# Nanobody replacements against a Hyphomonas DUF2314 protein

The target is a DUF2314 domain-containing protein from Hyphomonas.

Target sequence: MKADRLYDAFRRRFGRWWIVPPGEDLEPGEEFTPLTHSELSRLKPGDYAYLTFKGWPKGRIYYWEHLWVRVTGIDGNAVTGELASDPDDLPQLRWRQKITFRLSDIIEFGPGMPDP

Starting nanobody, numbered sequentially: QVQLVESGGGLVQAGGSLRLSCAASESIVSTYAVGWFRQAPGPEREFVATIAGFTGRLYYRNSVKGRFTISRDNAKNTVYLQMNNMKPEDTAVYYCAANSGYLGSSSTKPDYWGQGTQVTVSS

Here is the predicted structure of the unmutated complex.
């Protein structure tokens, strides 16, 4: 629709995005157990990390999105990678865009993205 | 297109057990997070249990910990929910759900849903 196209064009040009730590979306009676240091020590370049993204202005469909990032470098707790998912409602992000984040931001990781 | 098919629902007495199965149409249970949500009368589905695809981590809603056990059989593309010591408040439609990465909260938006299976616990 025309209004949606204009909103997304504005978001693409002027919008912001950031990564939030896991567990922000929990309801009462739910909990998230962070990945341990032992588990995270197995992360290597070429792996894919699953992260929570938010944006401004707020999404038309989703308050936040989970997206995969292919890891390209690890320096202590700092991680760099490239966006590997195509966002549904974050037009300010582009496929293969450089993403920096922390080990503590990772919800799940593995040697590839799940593929249908 | 991934399809999820639940089975094993039914009527059980309080304190009893049921085992739910979720068969996937494709080989996804070793890579997708797959789990269970439930909906009692009311508008919202609540998270019950999930198993992460790559890490195999298990996540449970606090009210079912120690009573419910999620597991998977990768060769059969099937995820199971063993529900023991069932209570009337467990009565709900149980939905299998799958997501590419994480599926551990009621606010998660799964990529795929099953059609649901009714579970009724009589007192």
């Amino acid at each position: 629709m025309k209004a949606d196209r204009l909103y997304d064009a504005f978001r693409r040009r002027f919008g912001r995005w950031w990564i939030v730590p896991p567990g922000e979306d929990l309801e009462p009676g739910e909990e998230f157990t962070p990945l341990t240091h032992s588990e995270l020590s197995r992360l290597k370049p070429g792996d894919y990390a699953y992260l929570t993204f938010k944006g401004w202005p707020k999404g038309r469909i989703y308050y936040w999105e989970h997206l995969w990032v292919r890891v390209t470098g690890i320096d202590g707790n700092a991680v760099t990678g490239e966006l590997a998912s195509d966002p549904d409602d974050l037009p300010q992000l582009r496929w293969r865009q450089k993403i920096t984040f922390r080990l503590s931001d990772i919800i799940e990781f593995g040697p590839g993205m799940p593929d249908p | 297109q991934v399809q999820l098919v639940e089975s094993g629902g039914g009527l059980v007495q309080a304190g009893g057990s049921l085992r739910l199965s979720c068969a996937a149409s494709e080989s996804i249970v070793s890579t997708y997070a797959v789990g269970w949500f439930r909906q009692a009368p009311g508008p919202e589905r609540e998270f019950v249990a999930t198993i992460a695809g790559f890490t195999g981590r298990l996540y449970y809603r606090n009210s079912v910990k120690g009573r419910f056990t999620i597991s998977r059989d990768n060769a059969k593309n099937t995820v199971y929910l063993q529900m023991n010591n069932m209570k009337p408040e467990d009565t709900a439609v149980y939905y299998c759900a799958a997501n590419s990465g994480y599926l551990g909260s009621s606010s998660t938006k799964p990529d795929y849903w099953g059609q649901g299976t009714q579970v009724t616990v009589s007192s």

All structures and binding effects here are computed predictions, not laboratory measurements.

## Positions across the three CDRs

What does S100N, in the binder's CDR3, do to the starting design, which serves as the first reference?

Prediction: The candidate is expected to be a weaker binder. Ser100 hydrogen-bonds to the target's Trp68 and rests against its Pro114. Asn100 keeps the Pro114 contact but bonds to Trp68 through its backbone, suggesting that the small hydroxyl fits here better than an amide. Ser100 stays.

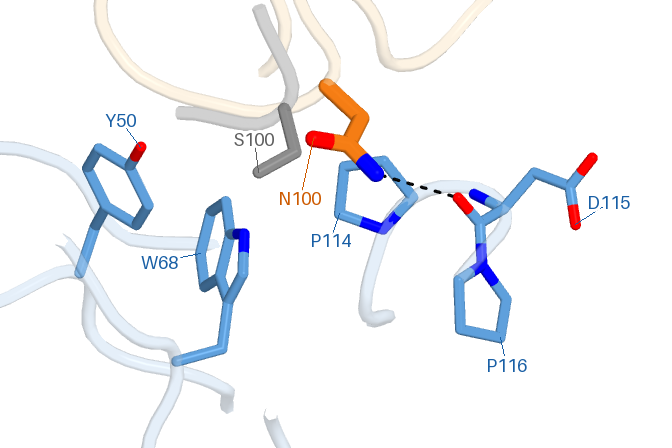
S100N near target Tyr50, Trp68 and Pro114, with the old side chain gray, the new one orange and target residues blue. In every panel, a dashed line is a polar contact in that particular model; the discussion ignores those that don't recur across predictions.

How does Y59Q, in CDR2, compare with the reference?

Prediction: The two come out about level. Tyr59 lies against the target's Phe32, whereas Gln59 hydrogen-bonds to the backbone of target Glu31. The polar contact may roughly repay the lost aromatic packing. The replacement is not adopted.

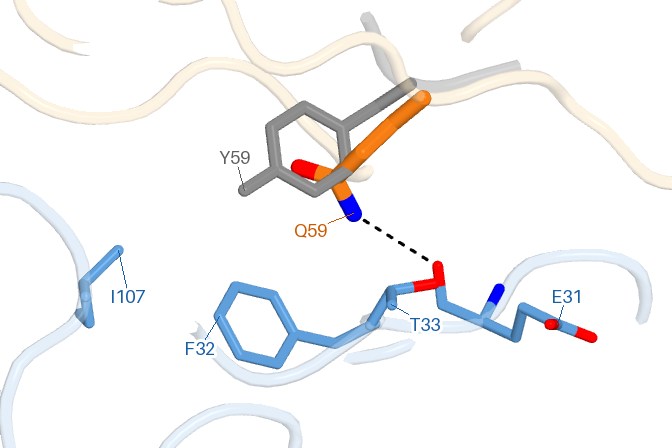
Y59Q with target Glu31, Phe32 and Thr33.

What follows from Y32H, in CDR1?

Prediction: The predicted effect is positive, and this candidate becomes the reference. Like tyrosine, His32 presents a ring to the target's Pro114, but it also hydrogen-bonds to the backbone of target Asp115. The binder's Asp111 and Tyr112 gain contacts with target Pro116. The smaller, polar ring may let the target's C-terminal tail settle closer.

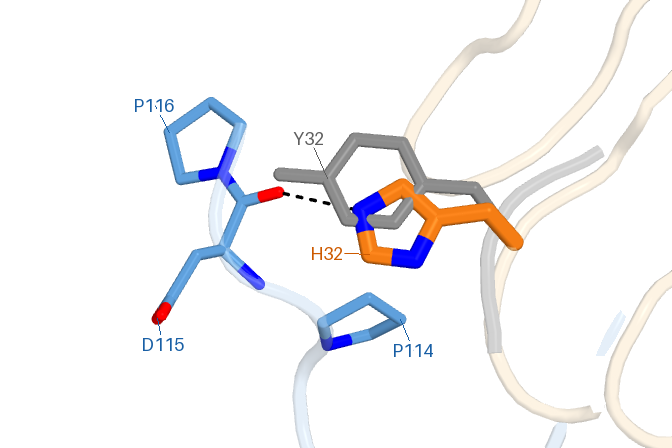
Y32H with target Pro114, Asp115 and Pro116.

## The CDR3 loop and position 57 of CDR2

How does the CDR3 replacement S105R fare?

Prediction: It comes out far behind and is dropped. Ser105 only grazes the target's Asp25, Leu26 and Glu30, while Arg105 presses against Leu26 and Glu30 without forming a salt bridge. The binder's Ser107 loses its bond to the Asp25 backbone, and its Asn62 trades packing against target Gly29 for a bond to Glu31. Arginine's bulk probably disturbs this acidic loop more than its charge helps.

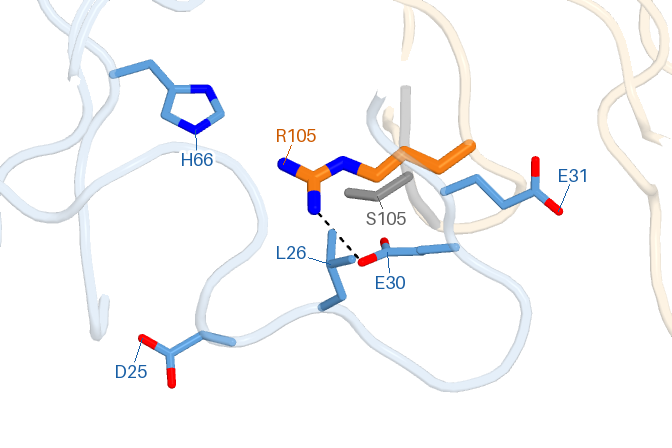
S105R with target Asp25, Leu26 and Glu30.

What happens when S106A removes the next hydroxyl along CDR3?

Prediction: A weaker binder is expected, so Ser106 remains. Serine holds the target's Glu30 through both backbone and side chain, and alanine keeps only the backbone bond. The binder's Asn99 also loses its bond to target Tyr50. Because hydroxyls pair well with carboxylates, the missing side-chain bond is the likeliest cost.

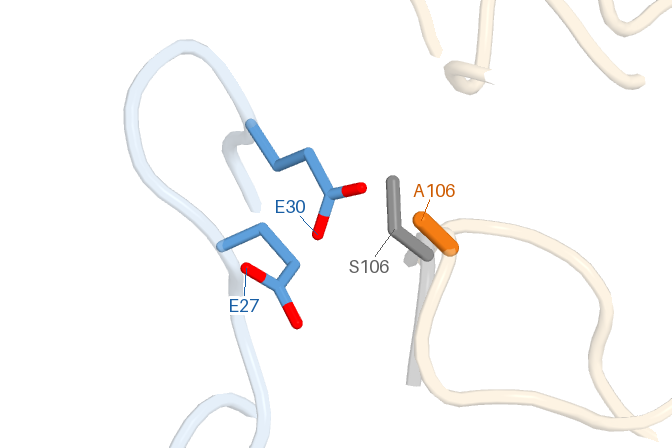
S106A with target Glu27 and Glu30.

What is the effect of R57F, in CDR2?

Prediction: The predicted effect is strongly negative, and the reference stands. Arg57 forms a salt bridge with the target's Glu39, bonds to the backbone of Thr33 and Pro34, and lies along Leu35. Phenylalanine can supply neither the charge nor those hydrogen bonds, a plausible cause, though the candidate has no reliable modelled placement to inspect.

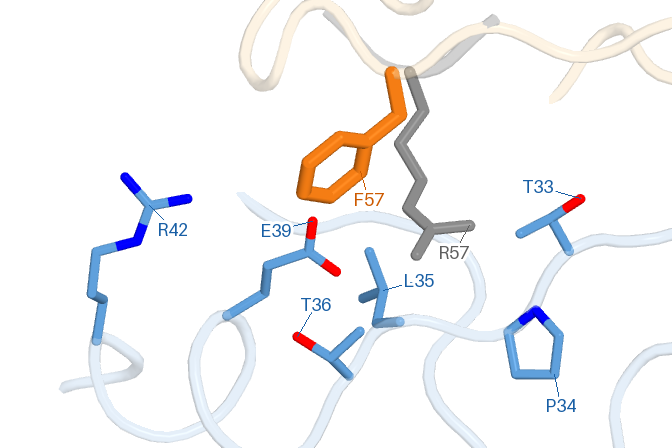
R57F with target Thr33, Pro34, Leu35 and Glu39.

Does S107N, in CDR3, change the picture?

Prediction: The predicted effect is essentially neutral. Ser107 bonds to both the backbone and side chain of the target's Asp25. Asn107 keeps the backbone bond, moves the other to target Glu27, and touches Glu27 and Trp64. One acidic partner seems as good as the other, and Ser107 is retained.

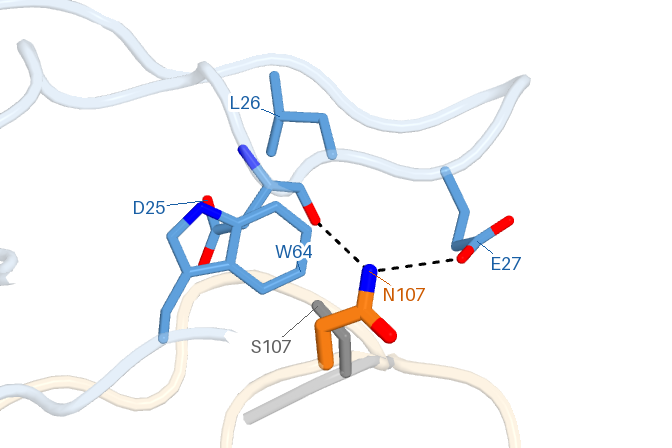
S107N with target Asp25, Glu27 and Trp64.

How does G101E, which adds a side chain in CDR3, turn out?

Prediction: The candidate is expected to be a much weaker binder and is set aside. Gly101 sits just within reach of the target's Tyr50, Trp68 and Glu108. The modelled arrangement with glutamate is too uncertain to interpret, but crowding and repulsion from Glu108 are both possible.

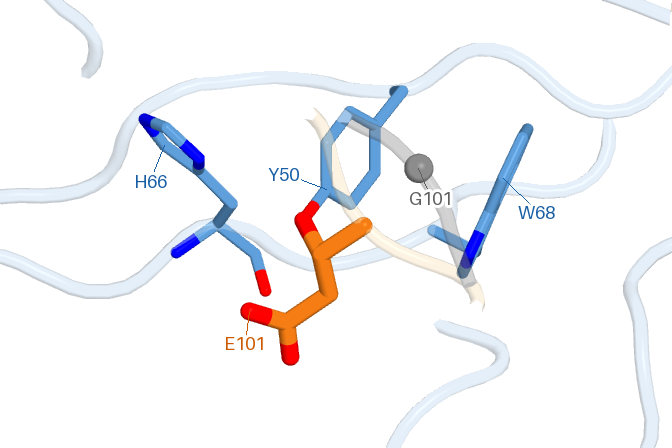
G101E with target Tyr50, His66 and Trp68.

What about N99Y, near the start of CDR3?

Prediction: This candidate falls far behind, and Asn99 is kept. The asparagine hydrogen-bonds to the target's Tyr50. With tyrosine no dependable binding position emerges, so contacts cannot explain the result, although the ring may simply be too large.

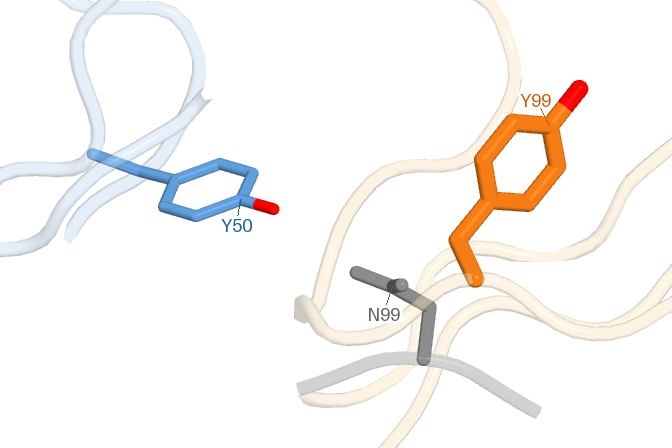
N99Y with target Tyr50.

Where does S106P, in CDR3, leave the design?

Prediction: It trails the reference by a wide margin and is discarded. Both bonds from Ser106 to the target's Glu30 disappear, and Pro106 leans on target Glu27 instead. The binder's Ser107 and His32 lose their bonds to the backbone of target Asp25 and Asp115, respectively. Proline has neither a hydroxyl nor a backbone NH, which probably explains the release of Glu30.

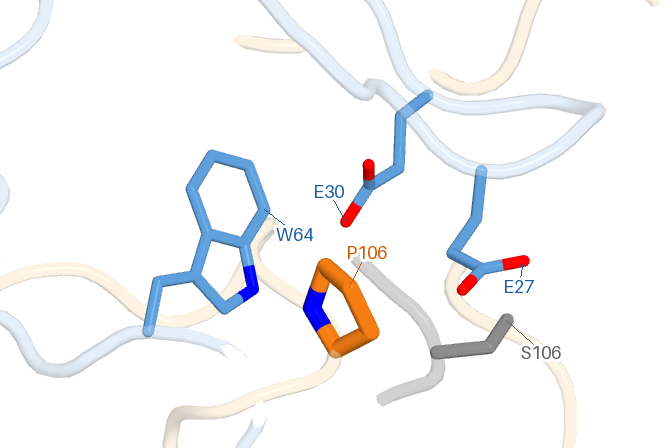
S106P with target Glu27, Glu30 and Trp64, the old binder superimposed on the new pose.

How does an aromatic ring in CDR3, introduced by G101Y, perform?

Prediction: The predicted effect is negative, so Gly101 stays. Tyr101 settles against the target's Trp68, which glycine only brushes, but the binder's Phe54 loses its own contact with that tryptophan. Despite gains elsewhere, contacts from binder His32 to target Asp115 and binder Phe47 to target Glu30 also go. Together with G101E, this suggests there is little room for a large side chain.

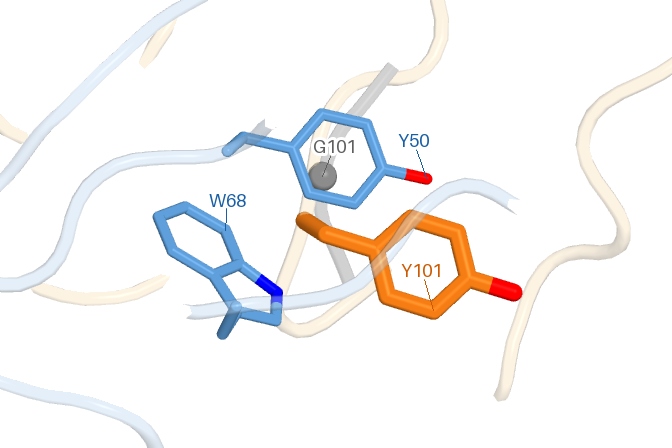
G101Y with target Tyr50 and Trp68.

What does R57K do in CDR2?

Prediction: The candidate is expected to be a stronger binder and becomes the reference. Lys57 preserves the salt bridge to the target's Glu39, the bond to the Pro34 backbone and the Leu35 contact, while packing against Thr33 instead of bonding to it. The binder's Thr55 now reaches target Leu35 and its Tyr102 reaches His66, although its Asn99 lets go of Tyr50. Lysine may deliver the needed charge with a slimmer fit.

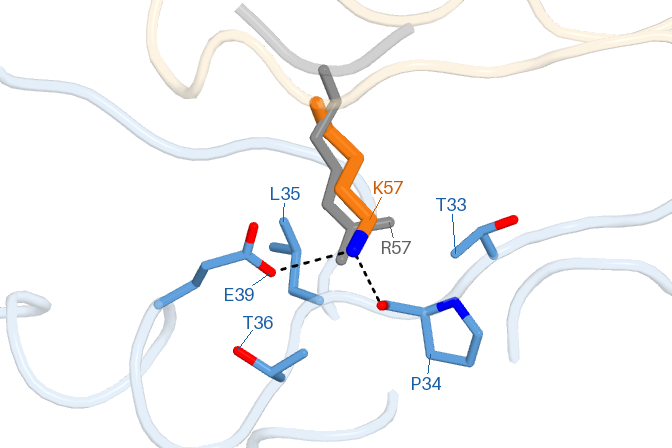
R57K with target Thr33, Pro34, Leu35 and Glu39.

How does S106G, in CDR3, compare with this reference?

Prediction: The predicted effect is large and negative, and serine is kept. Gly106 loses both bonds to the target's Glu30 and hardly reaches Glu27. The binder's Asn62 and Ser107 also lose contacts with this target loop. Glycine's flexibility may loosen CDR3. Alanine, which keeps one Glu30 bond, costs less than glycine or proline, which keep neither.

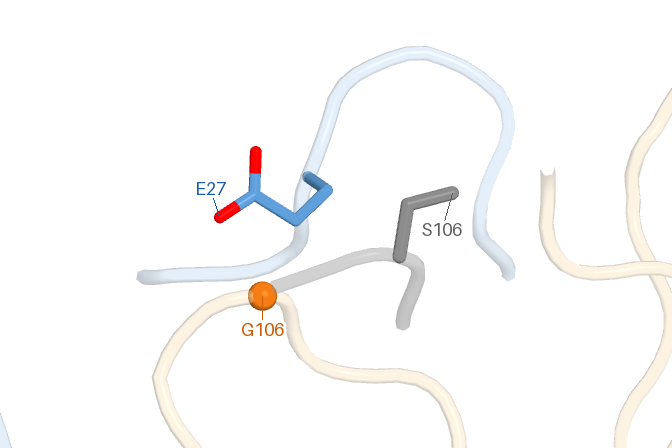
S106G with target Glu27, the old binder superimposed on the new pose.

## Position 59 of CDR2 and the flanks of CDR3

What does Y59Q do now that the reference carries His32 and Lys57?

Prediction: It comes out ahead and is carried forward. Tyr59 touches the target's Phe32 and Thr33, and Gln59 keeps both contacts while adding a hydrogen bond to the Thr33 backbone. Earlier, the same replacement gave up packing to make a bond. Nearby Lys57, which leaves the Thr33 backbone free, may account for the difference, though that is not tested separately.

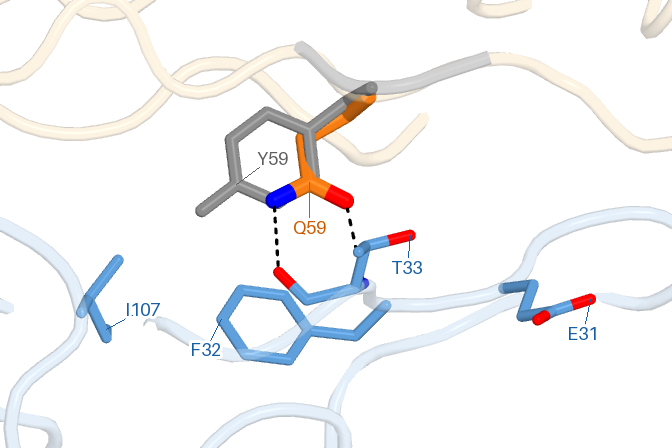
Y59Q with target Glu31, Phe32, Thr33 and Ile107.

How does Q59M fare at the same position?

Prediction: A weaker binder is expected, and Gln59 remains. Methionine still lies against the target's Phe32 and Thr33 but loses the bond to the Thr33 backbone, and new contacts from the binder's Ser105 and Tyr112 do not compensate. Since the two side chains are similar in length, the amide probably makes the difference.

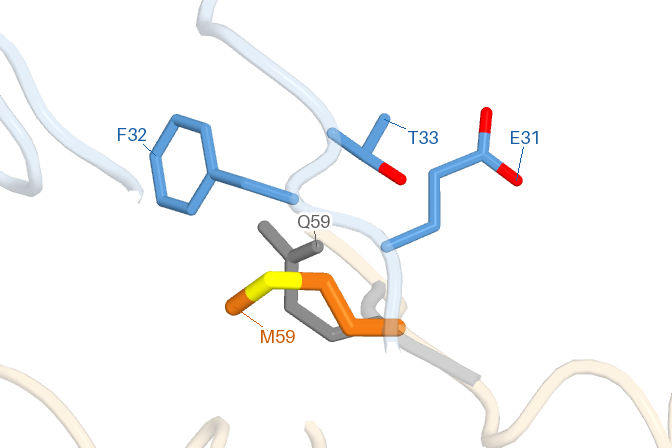
Q59M with target Glu31, Phe32 and Thr33.

What results from T108V, late in CDR3?

Prediction: The predicted effect is positive, making this the new reference. Thr108 has no lasting contact with the target, and the similarly shaped but nonpolar Val108 only skims its His66. The binder's Ser100 gains contact with target Tyr50, while its His32 loses the bond to Asp115. These changes do not clearly explain the gain, which might reflect how CDR3 is supported.

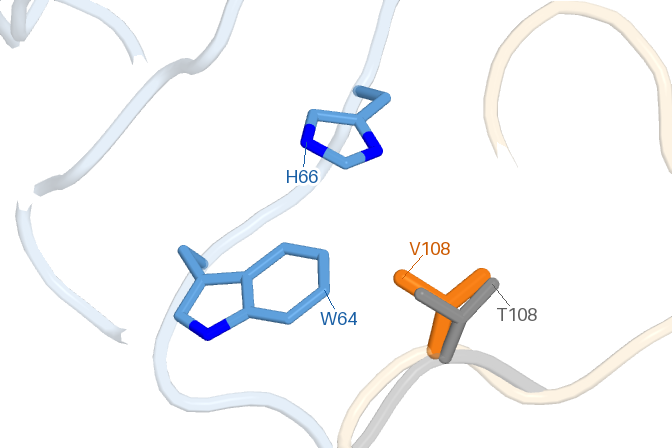
T108V with target Trp64 and His66.

How does S100Y, in CDR3, measure up?

Prediction: It comes out behind, so Ser100 stays. Serine touches the target's Tyr50 and bonds to Trp68, whereas Tyr100 gives up both interactions to spread across Trp68, Met113 and Pro114. The binder's His32 and Phe54 both lose contact with Pro114, so the ring appears to displace useful packing. As with asparagine, a larger residue does not replace the serine well.

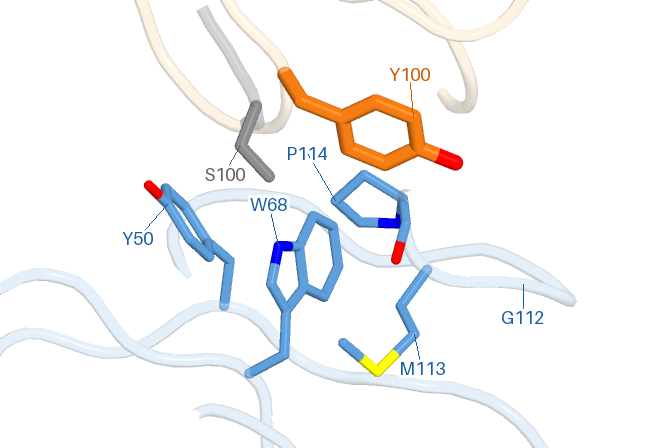
S100Y with target Tyr50, Trp68, Met113 and Pro114.

What is the effect of Q59L, in CDR2?

Prediction: The candidate is expected to be a far weaker binder and is not kept. Leu59 still touches the target's Thr33 but loses glutamine's backbone bond and its contact with Phe32. Among other shifts, the binder's Ser100 parts from target Tyr50 and Trp68. Shorter and branched, leucine seems to lack the reach that methionine retains, as well as the amide.

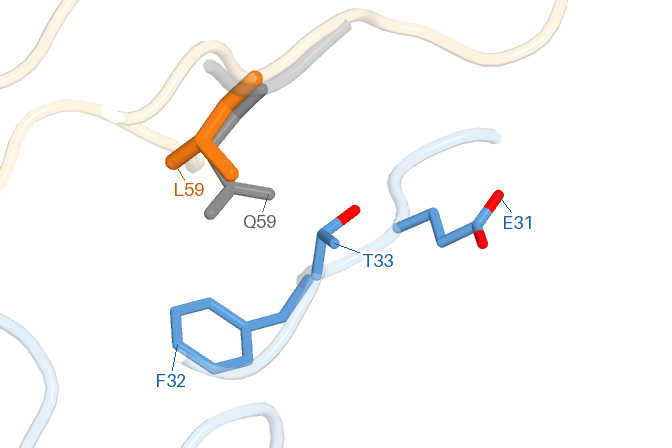
Q59L with target Glu31, Phe32 and Thr33.

## The assembled interface

The best design combines Y32H, R57K, Y59Q and T108V. It comes out far ahead of the start in the prediction, and its interface is modelled with confidence.

Final sequence: QVQLVESGGGLVQAGGSLRLSCAASESIVSTHAVGWFRQAPGPEREFVATIAGFTGKLQYRNSVKGRFTISRDNAKNTVYLQMNNMKPEDTAVYYCAANSGYLGSSSVKPDYWGQGTQVTVSS

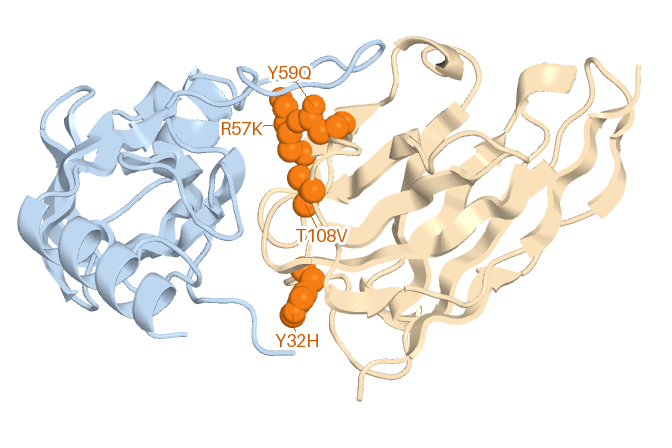
The whole final complex, with the target pale blue, the binder pale orange and side chains that differ from the start as orange spheres.

## What this target wants from a binder

In CDR2, the predictions favor a positive charge at position 57 for the target's Glu39, preferably lysine. Alongside it, they favor glutamine at 59, which both packs and bonds around target Phe32 and Thr33. In CDR1, histidine is preferred to tyrosine at 32, against target Pro114 and Asp115.

In CDR3, they favor small residues: Ser100 for the target's Trp68, Gly101 beside it, and Ser105 and Ser106 for its Glu30. Position 107 accepts serine or asparagine, and valine is preferred at 108 for unclear reasons.

Several untested binder positions also carry the modelled interface. Gly53, Phe54 and Thr55 bond to the target's Glu108, with the Phe54 ring covering Trp68 and the stretch from Glu108 toward Pro114. Tyr102 meets target Phe32, Tyr50, His66 and Ile107, while framework Asn62 and Lys65 hold target Gly29 and Glu31.

The predictions argue against bulky side chains at binder positions 99, 100, 101 and 105, phenylalanine at 57, methionine or leucine at 59, and any loss of the Glu30 bonds at 106. They favor modest replacements that preserve the polar anchors and leave neighboring contacts room to form.